Side-chain swaps in a minibinder for a PhoU domain-containing protein

The target is a PhoU domain-containing protein from a marine sediment metagenome, or possibly one domain of it: MVDILKTTIKHLRDKPDIVFENTTSIHELESKIDKTYRQFLEFIYTNVEDFRTLLRVRDSIVLLEQMADRVHDIADLIRVLLYQ

The starting minibinder: SSAAEELELLREFAEVLPRVMRIVKRPGPRSRAYGRRILRALAEAPDEVRRTGDEVGTFRRALARLERVVEEFERDEAQ

Modelled complex:
Amino acid sequence: MVDILKTTIKHLRDKPDIVFENTTSIHELESKIDKTYRQFLEFIYTNVEDFRTLLRVRDSIVLLEQMADRVHDIADLIRVLLYQ
Amino acid sequence: SSAAEELELLREFAEVLPRVMRIVKRPGPRSRAYGRRILRALAEAPDEVRRTGDEVGTFRRALARLERVVEEFERDEAQ
């Protein structure tokens, strides 16, 4: 658990600290998800799946990318609040 | 807590994805059968999110399905 957020956690007791400290890990996670999305598209195009399945897999990856974006935005906001 | 749940879910996906890609890219009818199960698990998630309104729960269930497929494949591969 991240010590930086102990004071904040007394205020927000039900939230784990792991969201707040690891900018590099969050950026690496976003990059890995984006890279995997591109690899899935290349594989699907090459290996002939029906168009409906292709679109639904794409939609799943978009939803995961949007989730990653939200987590990154929250972490950035918290970092700004803690360092200023 | 919702952001922490999302982060942990995303970390687990990122950890399983290299193992998934190894299966999906591998030639052969056995690997393709596992690959189809992987693609189906991902393809079902958007409709489930729409139906339930529970994005984190949906993707946690999808992750469990992916982990099951990967573990079965690796078990078969070890024999």
């Amino acid at each position: 658990m991240v010590d930086i957020l102990k004071t904040t956690i007394k205020h927000l007791r039900d939230k784990p600290d792991i969201v707040f400290e690891n900018t590099t890990s969050i950026h690496e996670l976003e990059s890995k998800i984006d890279k995997t999305y591109r690899q899935f598209l290349e594989f699907i195009y090459t290996n002939v799946e029906d168009f409906r399945t292709l679109l639904r897999v794409r939609d799943s990856i978009v939803l995961l990318e949007q989730m990653a974006d939200r987590v990154h935005d929250i972490a950035d906001l918290i970092r700004v609040l803690l360092y200023q | 807590s919702s952001a922490a749940e999302e982060l942990e879910l995303l970390r687990e996906f990122a950890e399983v994805l290299p193992r998934v890609m190894r299966i999906v890219k591998r030639p052969g009818p056995r690997s393709r059968a596992y690959g189809r199960r992987i693609l189906r698990a991902l393809a079902e998630a958007p409709d489930e999110v729409r139906r339930t309104g529970d994005e984190v729960g949906t993707f946690r269930r999808a992750l469990a399905r992916l982990e099951r497929v990967v573990e079965e494949f690796e078990r078969d591969e070890a024999q």

None of these binders has been made or tested, and all structures and binding effects are computed predictions.

1. Problem: Phe59, in the binder's third helix, rests against the target's Ser60, Leu63 and Leu64. What does Phe59Ser do? Solution: The design ranks lower, and the starting binder remains the parent sequence, the one on which each swap is made and judged. Ser59 only grazes the target's Met67. A small polar group probably leaves the two greasy leucines poorly covered.

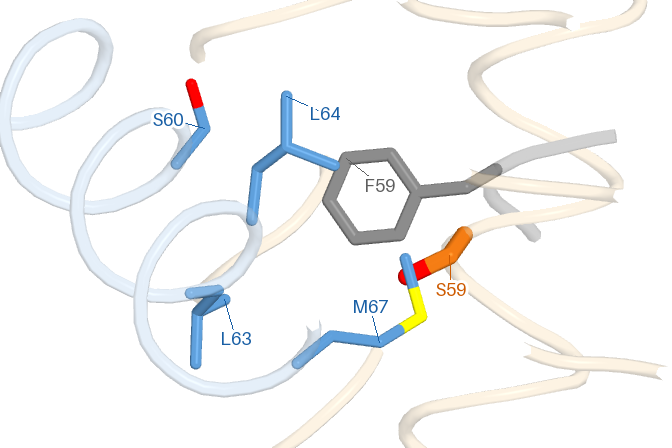
Phe59Ser near the target's Ser60, Leu63, Leu64 and Met67, with the old side chain gray, the new one orange and target residues blue. The close-ups each come from a single predicted structure, whose polar contacts are dashed; only those that persist from model to model count as bonds in the text.

2. Problem: Ser1, at the binder's tip, has no lasting contact with the target. Does Ser1Trp change anything? Solution: Predicted affinity holds about level, and the swap is not kept. Trp1 reaches the target's Lys6, but a contact made from a loose chain end is probably worth little.

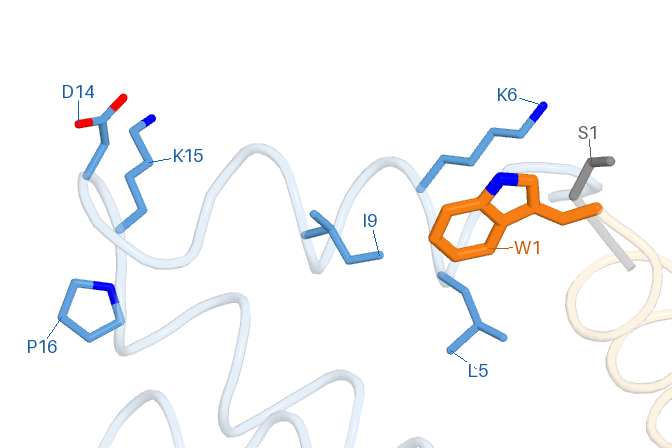
Ser1Trp with the target's Leu5, Lys6 and Ile9.

3. Problem: In the binder's first helix, Met21 touches the target's Gln39 and Phe40; in the second, Ala45 just brushes the target's Ser60. How does Met21Ile/Ala45Thr fare? Solution: It ranks about the same, so the parent sequence stands. Ile21 keeps only Phe40, and Thr45 hardly meets Ser60. Both swaps may be harmless, or their effects may cancel.

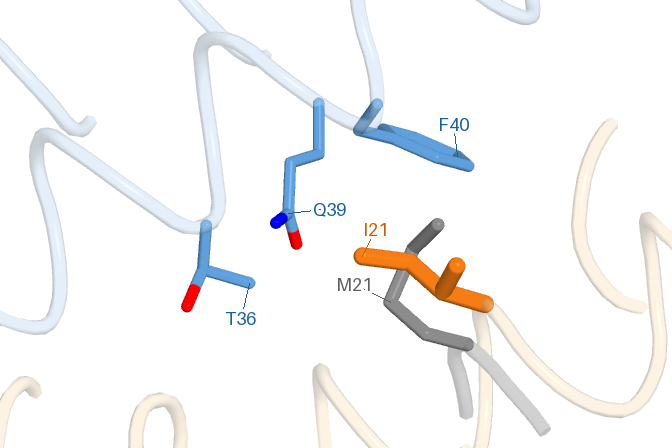
Met21Ile beside the target's Thr36, Gln39 and Phe40.

4. Problem: What if the binder's Met21, lying against the target's Gln39 and Phe40, takes a charge through Met21Lys? Solution: Predicted affinity rises, and this becomes the parent sequence. Lys21 keeps Gln39 and lets go of Phe40, while the binder's Leu17 gains the target's Lys32 and Ile33. Lysine may suit this partly polar edge because its carbon chain can pack while its charge stays in water.

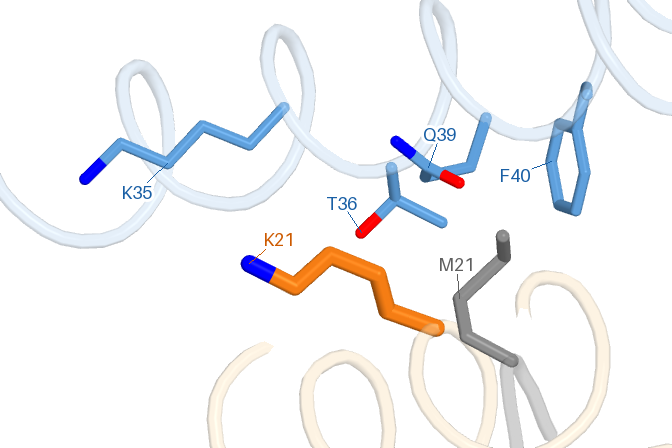
Met21Lys among the target's Lys35, Thr36, Gln39 and Phe40.

5. Problem: The binder's Ala45 is only just within reach of the target's Ser60. What follows from Ala45Met? Solution: This design ranks lower and is set aside. Met45 does settle against Ser60, but the binder's Leu17 loses the target's Lys32 and Ile33 as contacts rearrange along the first helix. A long side chain here may nudge the binder out of its fit.

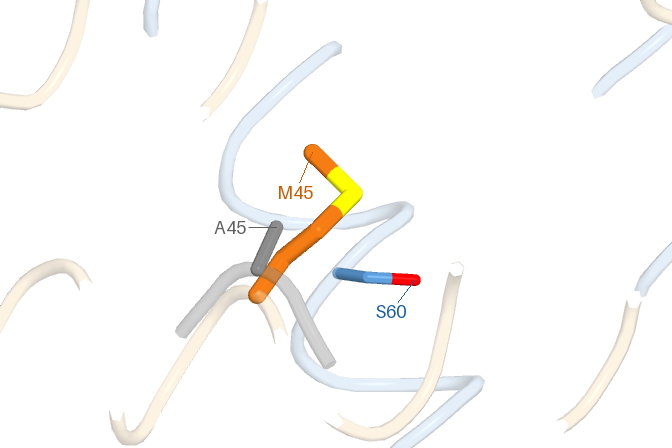
Ala45Met opposite the target's Ser60.

6. Problem: Glu55, in the binder's third helix, touches the target's Met67 and forms a salt bridge with its Arg70. How does Glu55Tyr compare? Solution: Predicted affinity falls, and glutamate stays. Tyr55 lies against the target's Leu63 and Met67, but a neutral ring cannot make the salt bridge. The added packing apparently does not repay the lost charge pair.

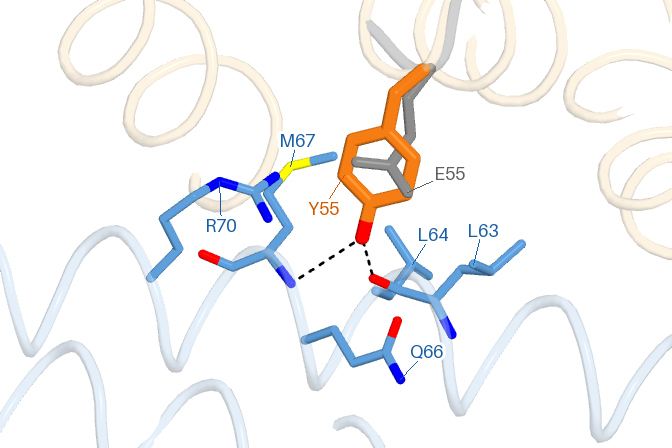
Glu55Tyr with the target's Leu63, Met67 and Arg70.

7. Problem: In the binder's first helix, Leu7 contacts the target's Ile18, Asn22 and Val71, and Leu9 its Met67. What comes of Leu7Gln/Leu9Phe? Solution: The design ranks far lower and is dropped. It cannot be placed reliably on the target, so there are no new contacts to read. Polar glutamine may sit badly on a largely hydrophobic patch, or phenylalanine may crowd Met67; the pair does not tell us which.

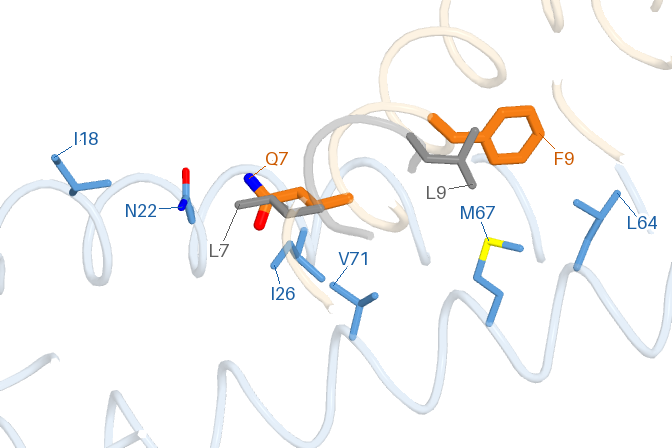
Leu7Gln/Leu9Phe with the target's Ile18, Asn22, Met67 and Val71.

8. Problem: The binder's Ala3 meets the target's Ile74, and its Phe13 meets the target's Leu64. Where does Ala3Met/Phe13Tyr land? Solution: Predicted affinity falls sharply, and neither swap is kept. Met3 adds the target's Val71, which the binder's Leu7 loses, and Tyr13 stays on Leu64. Methionine may displace its neighbor, or the tyrosine hydroxyl may be costly to bury, but neither is tested alone.

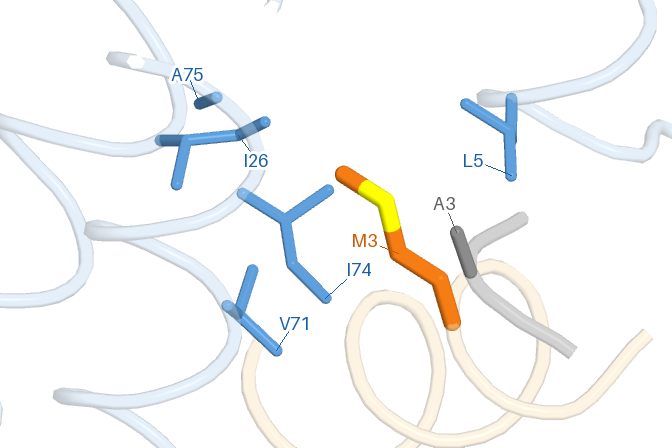
Ala3Met near the target's Ile26, Val71 and Ile74.

9. Problem: Lys25, late in the binder's first helix, leans on the target's Gln39. What happens when Lys25Glu reverses its charge? Solution: The design ranks lower, so lysine remains. Glu25 finds no stable partner, and the binder's Val24 also loses Gln39. The shorter acidic side chain probably lacks the reach to hold this edge.

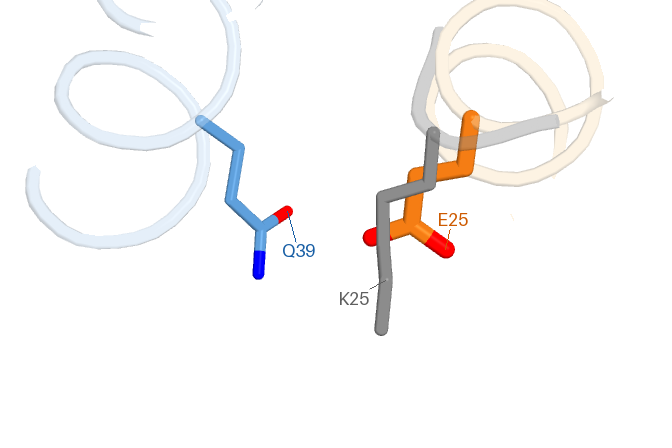
Lys25Glu and the target's Gln39.

10. Problem: The binder's Phe59 still covers the target's Ser60, Leu63 and Leu64. What does Phe59Leu bring? Solution: Predicted affinity rises, giving a new parent sequence. Leu59 keeps both leucines and trades Ser60 for the target's Met67. Taken with the serine result, this suggests that the site needs a hydrophobic side chain and that a branched one fits better than a flat ring.

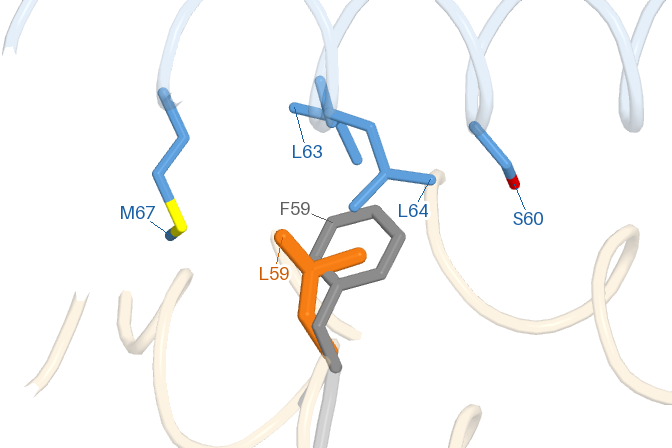
Phe59Leu with the target's Ser60, Leu63, Leu64 and Met67.

11. Problem: Ser31, in the binder's second helix, has no regular contact with the target. Does Ser31Ala matter? Solution: The design ranks far lower and is not adopted. Ala31 makes no steady contact either. The binder's Lys21 loses the target's Lys35, and its Arg32 loses the target's Phe43, but these changes do not explain so large a drop.

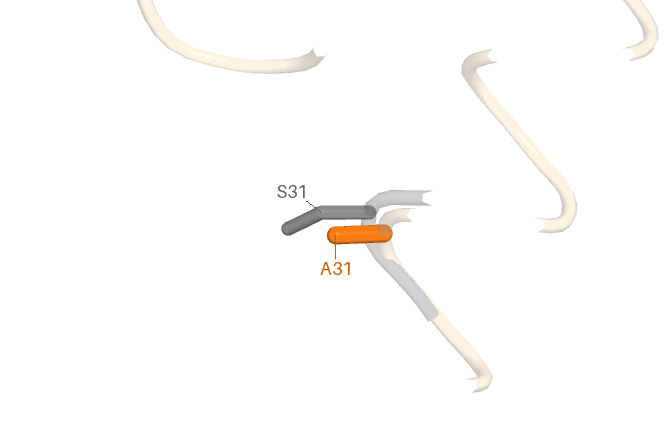
Ser31Ala, with no target residue near enough to draw.

12. Problem: Leu39, in the binder's second helix, touches the target's Phe40, Phe43, Ile44 and Val57, while Leu59 touches its Leu63, Leu64 and Met67. What is the effect of Leu39Val/Leu59Phe? Solution: Predicted affinity falls, and both leucines stay. The shorter Val39 keeps only Phe43 and Ile44, and Phe59 resumes its old contacts. Undoing the gain of design 10 could account for the fall, so valine's share is uncertain.

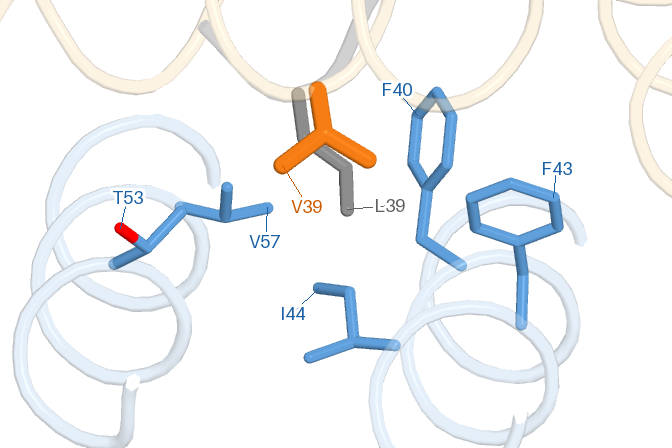
Leu39Val among the target's Phe40, Phe43, Ile44 and Val57.

13. Problem: The binder's Leu10 sits among the target's Leu29, Met67, Ala68 and Val71. How does Leu10Ala turn out? Solution: It ranks far lower and is discarded, with no trustworthy placement on the target. Leucine probably serves as an anchor in this hydrophobic hollow, which a lone methyl group cannot fill.

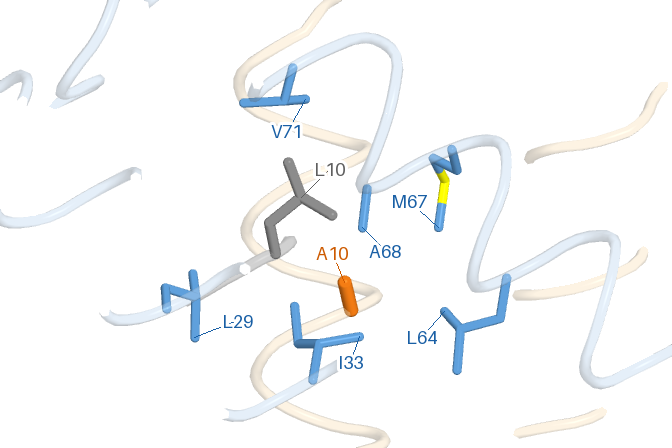
Leu10Ala with the target's Leu29, Met67, Ala68 and Val71.

14. Problem: Pro46, in the binder's second helix, lies against the target's Asp59 and Ser60. What results from Pro46Met? Solution: Predicted affinity falls steeply, so proline stays. Met46 keeps only Asp59, and the binder shifts, its Leu10 and Ala14 losing the target's Leu29. Salt bridges form to the target's Arg56 and Asp59 without rescuing the design. Compact, rigid proline may set a local shape that flexible methionine cannot.

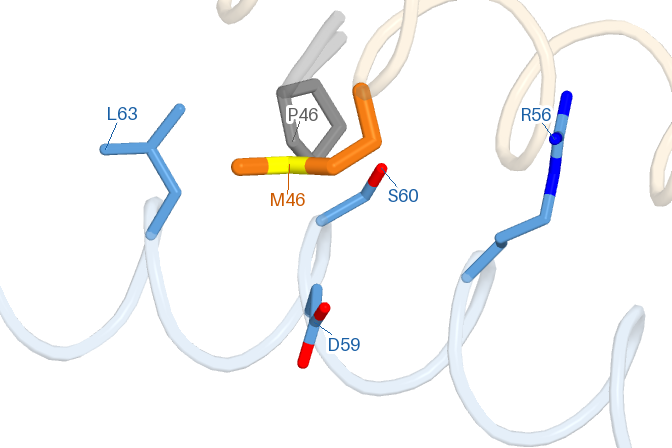
Pro46Met beside the target's Arg56, Asp59, Ser60 and Leu63.

15. Problem: The binder's Leu42 nestles against the target's Phe40, Val57 and Ser60, and has a backbone hydrogen bond with Ser60. What does Leu42Ser do? Solution: The design ranks far lower, leaving the parent sequence unchanged. Ser42 keeps the hydrogen bond but loses all the packing, which suggests that leucine's value lies in burying hydrophobic surface.

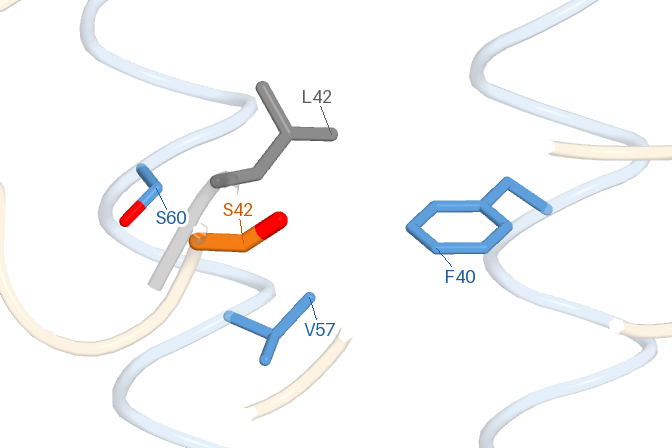
Leu42Ser with the target's Phe40, Val57 and Ser60.

16. Problem: The binder's Val24 touches the target's Gln39, Phe40 and Phe43, while its Ser31 has no steady partner. How does Val24Leu/Ser31Ala fare? Solution: The design ranks higher, and both swaps are kept. Leu24 rests on the two phenylalanines, and Ala31 remains clear of the target. The binder shifts, bringing its Leu10 against the target's Tyr37 with a backbone hydrogen bond. Since Ser31Ala alone ranks far lower, the longer Leu24 probably drives the gain, though it may need the pairing.

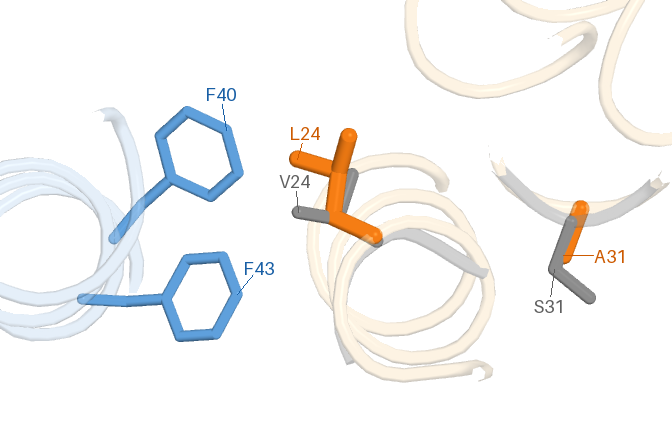
Val24Leu/Ser31Ala with the target's Phe40 and Phe43, the old binder overlaid on the new pose.

The best design overall carries Met21Lys/Val24Leu/Ser31Ala/Phe59Leu. It ranks far higher than the starting binder, and its interface is predicted with confidence: SSAAEELELLREFAEVLPRVKRILKRPGPRARAYGRRILRALAEAPDEVRRTGDEVGTLRRALARLERVVEEFERDEAQ

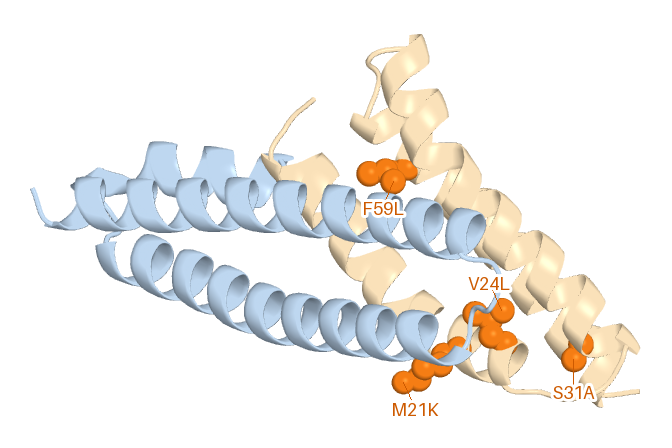
The final complex, target pale blue and binder pale orange, with side chains that differ from the start as orange spheres.

What does this target want from a binder? The predictions favor a hydrophobic face laid along its helices. The clearest anchors are the binder's Leu10, against the target's Tyr37, Leu64, Met67 and Ala68, and Leu42, against its Phe40 and Val57. At binder position 59, near the target's Leu64, leucine does better than phenylalanine or serine. Leu24 appears to suit the target's Phe40 and Phe43. The binder's Leu7, Leu9, Phe13 and Leu39 extend this face, though each is changed only as part of a pair.

Around the edges, the predictions favor an acidic binder residue at 55 to pair with the target's Arg70, lysines at 21 and 25, proline at 46 and a small side chain at 45. They disfavor shrinking the anchor leucines, putting methionine at 45 or 46, and making Ser31Ala on its own. Extra contacts are an unreliable guide: a salt bridge from the binder's Asp47 to the target's Arg56 appears in several lower-ranking designs, and the best design does without it.